Side-chain recognition of a barrier-to-autointegration factor-like protein

A surface that mixes nonpolar groups with charges sets a binder two tasks: to shield the hydrocarbon from water, and to leave polar groups either solvated or paired. The site on the barrier-to-autointegration factor-like protein from Bilateria posed this problem, with leucines and aromatic residues on its helices and lysines in the adjoining loops.

Target sequence: MGDKSVTELAGIGGALGRRLADKGFDKAYVVLGQFLLLKKDEEMFKEWLKDTVFANEREAHGCFYCLKEWCDAFL

Starting sequence of the 94-residue minibinder: EVRDADLSPADKRELARLQKATAALVKRVDARYGKYFNPMDQRILQVARIYAGASLKDLGAALKVTVEHFRDNGMHDIANSFDRLLNRLKRIAN

Predicted starting complex, target first:
């Protein structure tokens, strides 16, 4: 997880990944940190992703559930 | 996957100690380094702060993110301090 690029998150392609990296979210763990900061709330996280880097619903949905699965499987 | 409800009394006591230690470490890191932190450092420290009292799983995730961030950014003393807590937590989980 620690070395994983942000593009390894489901729904995060090259363009979206570059926009995230420009905002300081260049690694998957940093995006996981944001997910946790928003208390794992689906609507808040998806809206943040849409507002911050212009993700569409499909991208935001995929990213959220990927992070949820990673968090649920961690430890 | 180990849930909090499945922990032995000794492991529950250790989890409680780790929760307190995490909160204390966050306060010390904030007091010593907080004014020098960039926005991302502050965000990650806030994750540790929010989850310091959390369940085994959530505390583990928060500590892992915290360790990775500070290590990746060259703040090894901070990262190592959180990592010692994470390693103690992993012993409960295993």
């Amino acid at each position: 997880m620690g070395d994983k690029s942000v593009t390894e998150l489901a729904g995060i392609g090259g363009a979206l990944g570059r926009r995230l990296a420009d905002k300081g979210f260049d690694k998957a763990y940093v995006v996981l940190g944001q997910f946790l900061l928003l208390k794992k709330d689906e609507e808040m996280f998806k809206e943040w992703l849409k507002d911050t880097v212009f993700a569409n619903e499909r991208e935001a949905h995929g990213c959220f559930y990927c992070l949820k699965e990673w968090c649920d499987a961690f430890l | 996957e180990v849930r909090d409800a499945d922990l032995s009394p000794a492991d529950k006591r250790e989890l409680a100690r780790l929760q307190k230690a995490t909160a204390a470490l966050v306060k010390r890191v904030d007091a010593r380094y907080g004014k020098y932190f960039n926005p991302m450092d502050q965000r990650i420290l806030q994750v540790a702060r929010i989850y310091a009292g959390a369940s085994l799983k959530d505390l583990g995730a928060a500590l892992k993110v915290t360790v990775e961030h500070f290590r990746d950014n060259g703040m090894h003393d901070i990262a190592n301090s959180f990592d010692r807590l994470l390693n103690r937590l992993k012993r409960i989980a295993n």

All structures and outcomes described here were computed predictions, and none was verified by experiment. At each step, one mutation was made in the working design, the best variant so far, and judged against it.

Step 1. G60S added a side chain in binder helix 3, where glycine had only grazed target F74 and L75. With G60S, the binder's predicted hold on the target was essentially unchanged. Serine rested against L75, apparently too small an addition to matter, and the working design kept glycine.

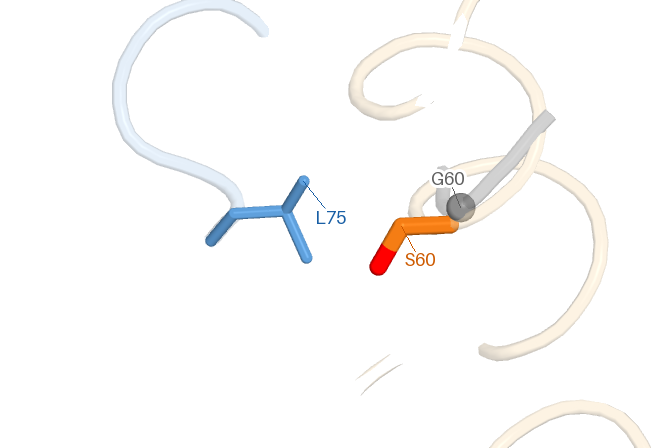
G60S near target L75, with the old residue in gray, the new side chain in orange and the target in blue. Each close-up shows one of several predicted models, with close polar atoms joined by dashes; the description keeps to bonds found in a majority of the models.

Step 2. I44F replaced an isoleucine in binder helix 2 that scarcely reached target G33. When this mutation was made, predicted binding went up sharply, and the variant became the working design. Phenylalanine lay against target Y29, V30 and G33, while binder I50 gained contact with L37, and binder V47 and H69 drew away from G33 and Y29, respectively. Glycine leaves a hollow on a helix surface, which the ring probably filled better than the shorter, branched isoleucine.

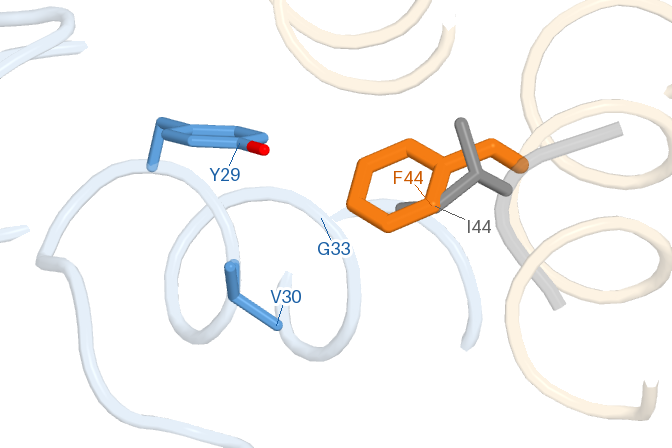
I44F with target Y29, V30 and G33.

Step 3. R43N shortened the adjacent binder residue, an arginine then hydrogen-bonded to target Q34. The change helped modelled binding and was carried forward. Asparagine gave up that bond and settled against target L37. A compact, neutral side chain may have been cheaper to immobilize than a long, charged one.

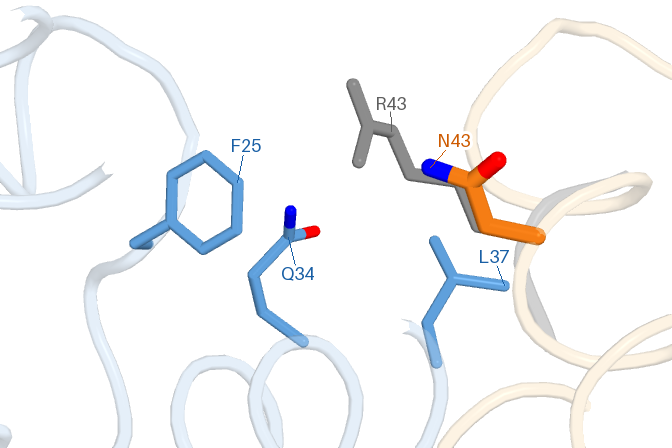
R43N with target F25, Q34 and L37.

Step 4. N43I exchanged that asparagine, lying against target L37, for a nonpolar residue of similar size. With N43I, the computed hold loosened greatly, so asparagine stayed. The variant could not be placed reliably on the target, leaving no contacts to explain the loss. Branching close to the backbone, or the missing polar amide, may have suited this position poorly.

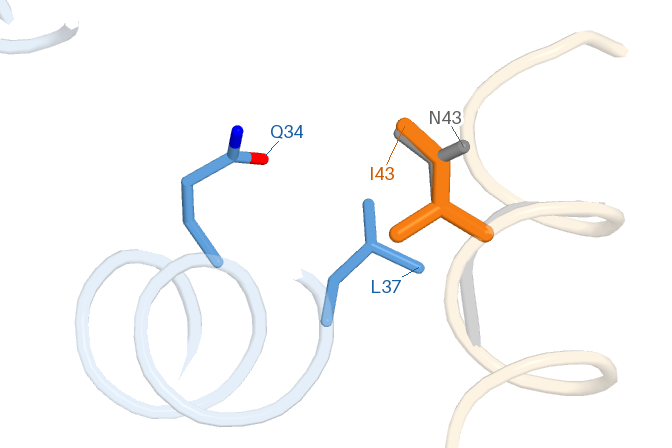
N43I laid onto the earlier design's pose, with target Q34 and L37.

Step 5. E1M altered the binder's first residue, a loop glutamate that brushed target D72. Once the mutation was made, expected binding stayed put, and it was not adopted. Methionine made the same marginal contact, suggesting that the terminus contributed little.

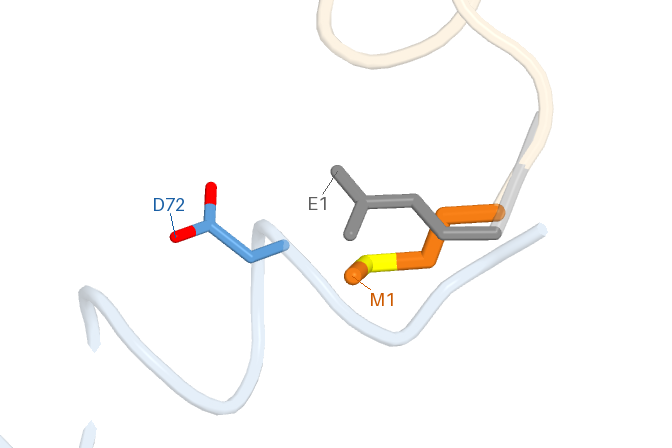
E1M with target D72.

Step 6. F44I restored isoleucine in binder helix 2, removing the ring that covered target Y29, V30 and G33. The change hurt predicted binding badly, and phenylalanine was retained. Isoleucine again only skimmed G33; binder V65 also lost target Y29, and binder E68 lost a hydrogen bond to the backbone of target G2. Reach at position 44 evidently still mattered with asparagine next door.

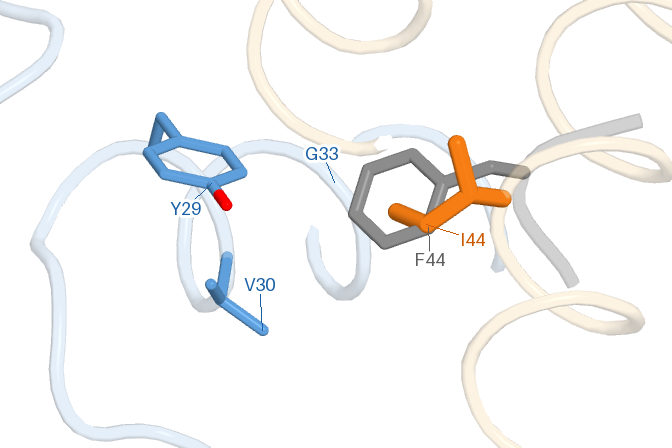
F44I with target Y29, V30 and G33.

Step 7. K64F replaced a lysine in binder helix 3 that leaned on target M1. With K64F, the modelled hold tightened, and this became the working design. The ring kept M1 and also engaged target W70 and F74. Burial among these nonpolar groups probably outweighed two losses elsewhere: the salt bridge from binder K57 to target D72, and the hydrogen bond from binder E68 to the target G2 backbone.

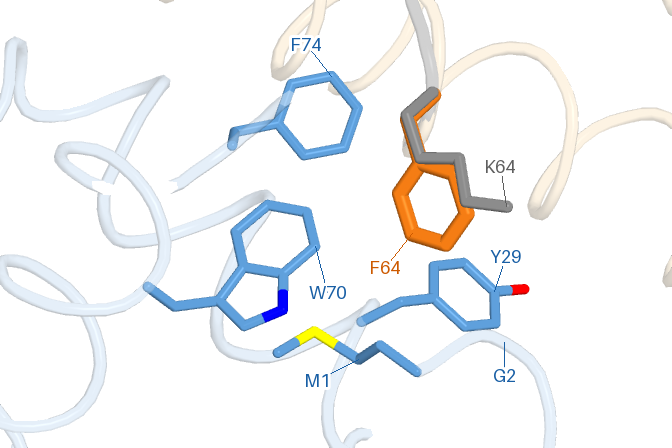
K64F with target M1, W70 and F74 among the residues drawn.

Step 8. E1M was tried again, now alongside F64, with the binder's terminal glutamate still at the fringe of target D72. When it was made, predicted binding remained level, and glutamate stayed. Methionine grazed target D72 and A73, probably too lightly to bury much surface.

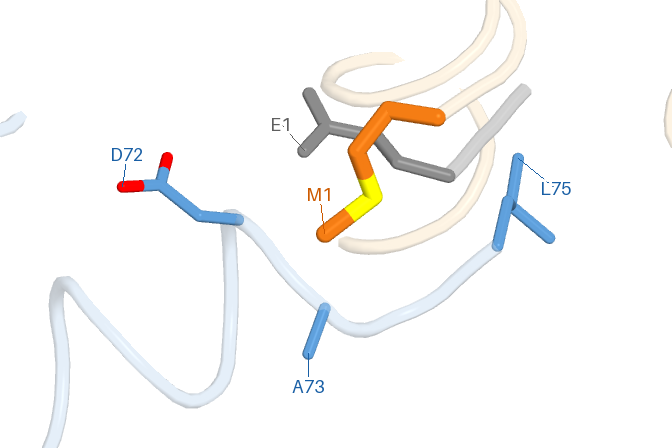
E1M with target D72, A73 and L75.

Step 9. F44M put a flexible chain in place of the binder ring on target Y29, V30 and G33. The change was about neutral for computed binding and was not kept. Methionine lost Y29 but still covered V30 and G33, and binder A61 gained target L36. Set beside isoleucine, this suggested that nonpolar reach mattered more than aromaticity.

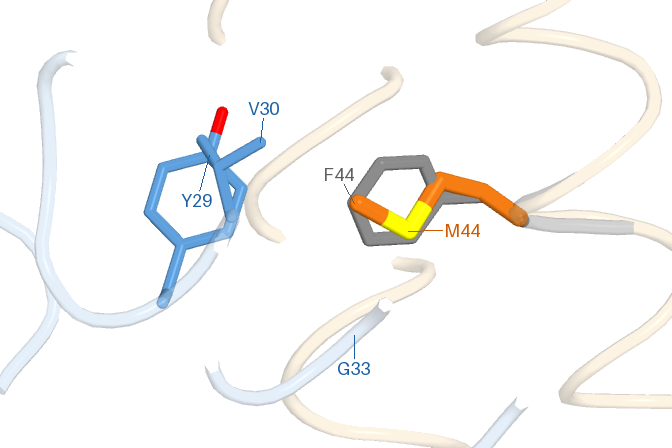
F44M with target Y29, V30 and G33.

Step 10. A93V enlarged an alanine in binder helix 4 that touched target L75. With A93V, the expected hold was much the same, and alanine remained. Valine met the same leucine, its extra bulk apparently finding nothing further to cover.

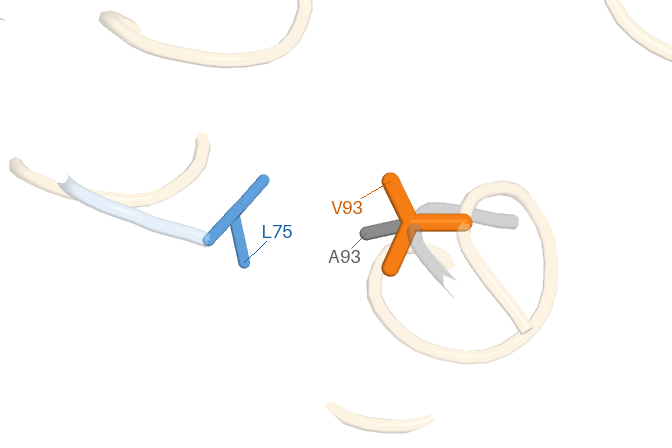
A93V with target L75.

Step 11. M40R introduced a charge in binder helix 2, where methionine rested on target F25 and V30. After this mutation, modelled binding hardly moved, so methionine stayed. Arginine instead hydrogen-bonded to the backbone of target G24, perhaps an even trade for the lost packing.

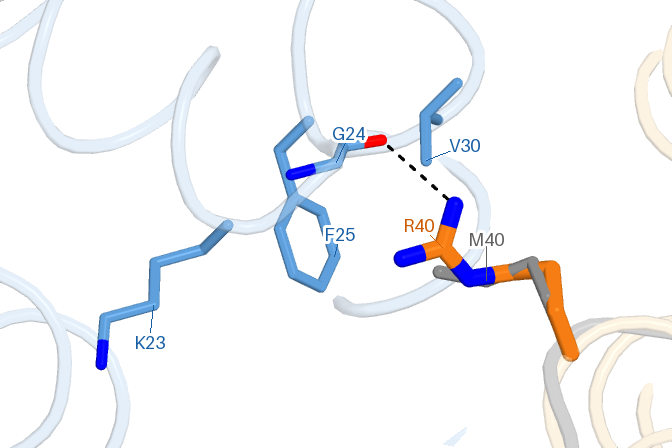
M40R with target K23, G24, F25 and V30.

Step 12. D72M removed an aspartate in binder helix 3 that formed a salt bridge with target K27 and both touched and hydrogen-bonded to target Y29. The change was roughly neutral for predicted binding and was set aside. Methionine kept only the packing against Y29, while binder V65 lost its contact with that tyrosine and binder E68 its backbone hydrogen bond to it. The polar bonds may have been worth little more than the bonds to water they displaced.

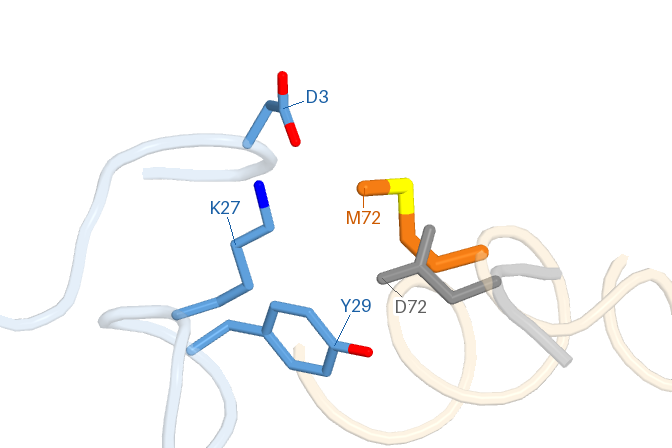
Binder D72M with target D3, K27 and Y29.

Step 13. E68K reversed a charge in binder helix 3, where glutamate lay against target G2 and Y29 and made a backbone hydrogen bond to Y29. With E68K, the computed hold was about the same, and glutamate was retained. Lysine packed similarly and paired with target D3, but binder D72 now sat near that like-charged aspartate and lost its K27 bridge and Y29 packing. Gains and losses plausibly cancelled.

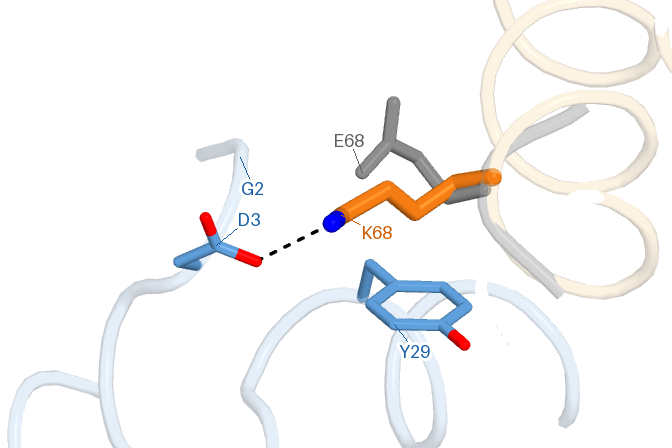
E68K with target G2, D3 and Y29.

Step 14. E68A trimmed the same binder glutamate beside target G2 and Y29. When it was made, expected binding stayed put, as did the working design. Alanine lost G2 but preserved the packing and backbone hydrogen bond with Y29. Since acidic, basic and small residues fared alike, charge here seemed unimportant.

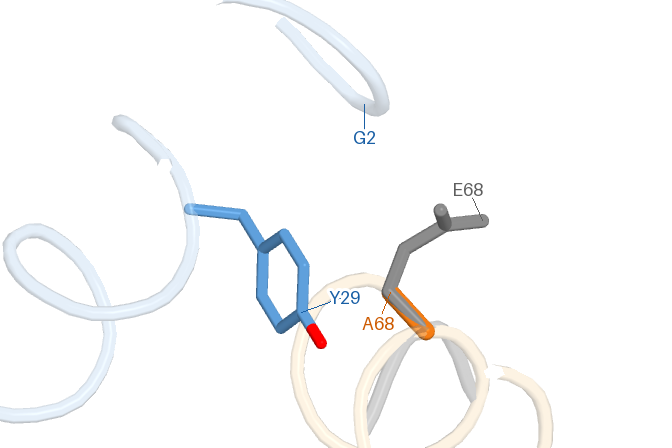
E68A with target G2 and Y29.

Step 15. D58E lengthened an acid in binder helix 3 that paired with target K40. The change made little difference to modelled binding and was not carried forward. Glutamate formed the same salt bridge, the flexible lysine presumably accommodating the extra length.

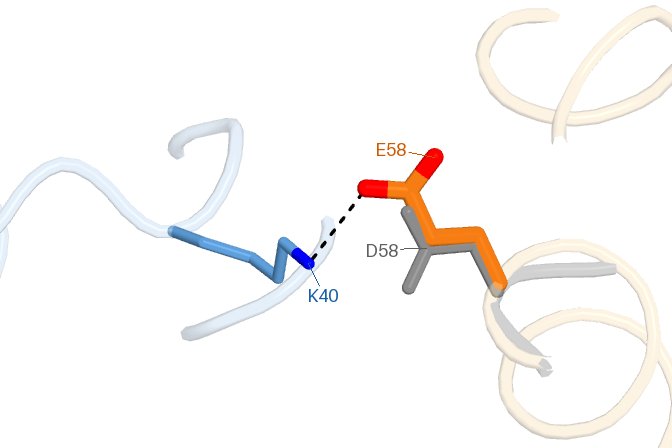
D58E with target K40.

Step 16. Y51G stripped binder helix 2 of a tyrosine side chain that lay on target L36 and hydrogen-bonded to its backbone. With Y51G, the predicted hold was nearly unchanged, and tyrosine stayed. Glycine made no consistent contact, and binder L56 lost target L75. Binder A61 gained L36, which may have compensated, though the contacts did not fully explain this tolerance.

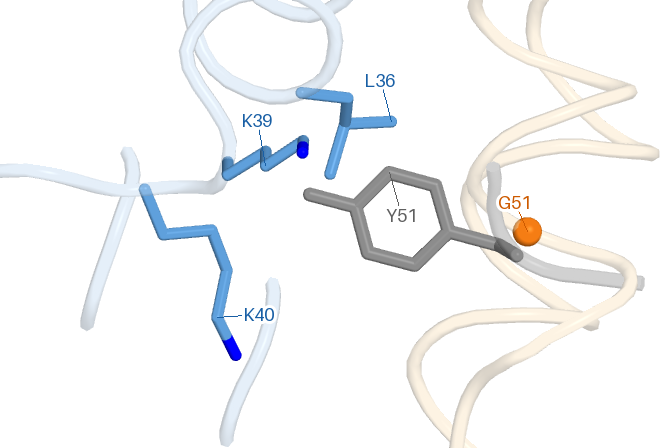
Y51G with target L36, K39 and K40.

Step 17. H69I replaced a histidine in binder helix 3 that just reached target Y29. After this mutation, computed binding remained level, so histidine was kept. Isoleucine packed against Y29, and binder A61 and F64 gained target L36 and L32, respectively. Binder V65 lost Y29, however, so packing may have been redistributed more than improved.

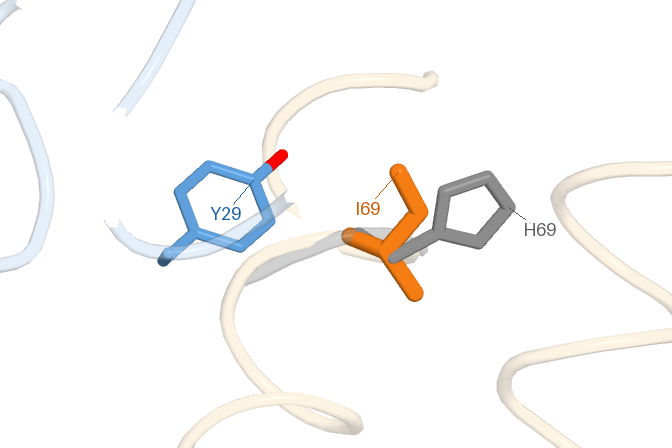
H69I with target Y29.

The best design of the series was the working design from step 7, carrying R43N, I44F and K64F. It ranked far above the start, and its interface was predicted with confidence.

Final sequence: EVRDADLSPADKRELARLQKATAALVKRVDARYGKYFNPMDQNFLQVARIYAGASLKDLGAALFVTVEHFRDNGMHDIANSFDRLLNRLKRIAN

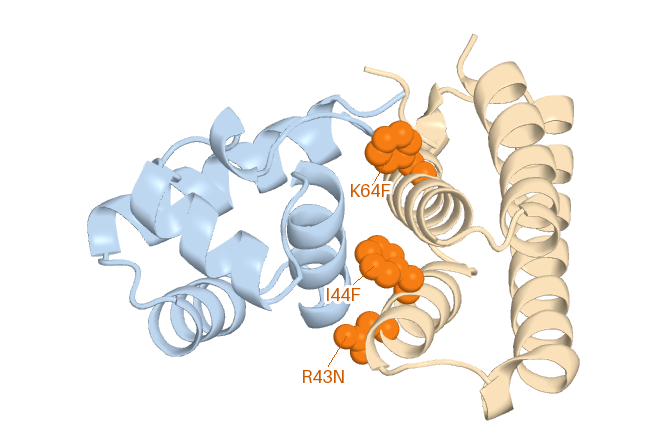
The final complex, with the target in pale blue, the binder in pale orange and the side chains that differ from the start as orange spheres.

For this target, the predictions favored large nonpolar side chains at two binder positions. Position 44 needed to reach target V30 and G33, as phenylalanine and methionine did, and position 64 did better with phenylalanine against target M1, W70 and F74 than with lysine. At position 43, beside target L37, compact and polar asparagine was preferred. Binder V47, I50 and V65 covered more of the target helix from Y29 to L37, but were never varied.

The predictions argued against isoleucine at 43 or 44 and, less strongly, against arginine at 43 and lysine at 64. Either acid served at binder position 58, opposite target K40, and positions 1, 40, 51, 60, 68, 69, 72 and 93 tolerated the mutations tried without clear gain. Added hydrophobicity was therefore favored only at particular sites, probably where the side chain's shape matched the target surface.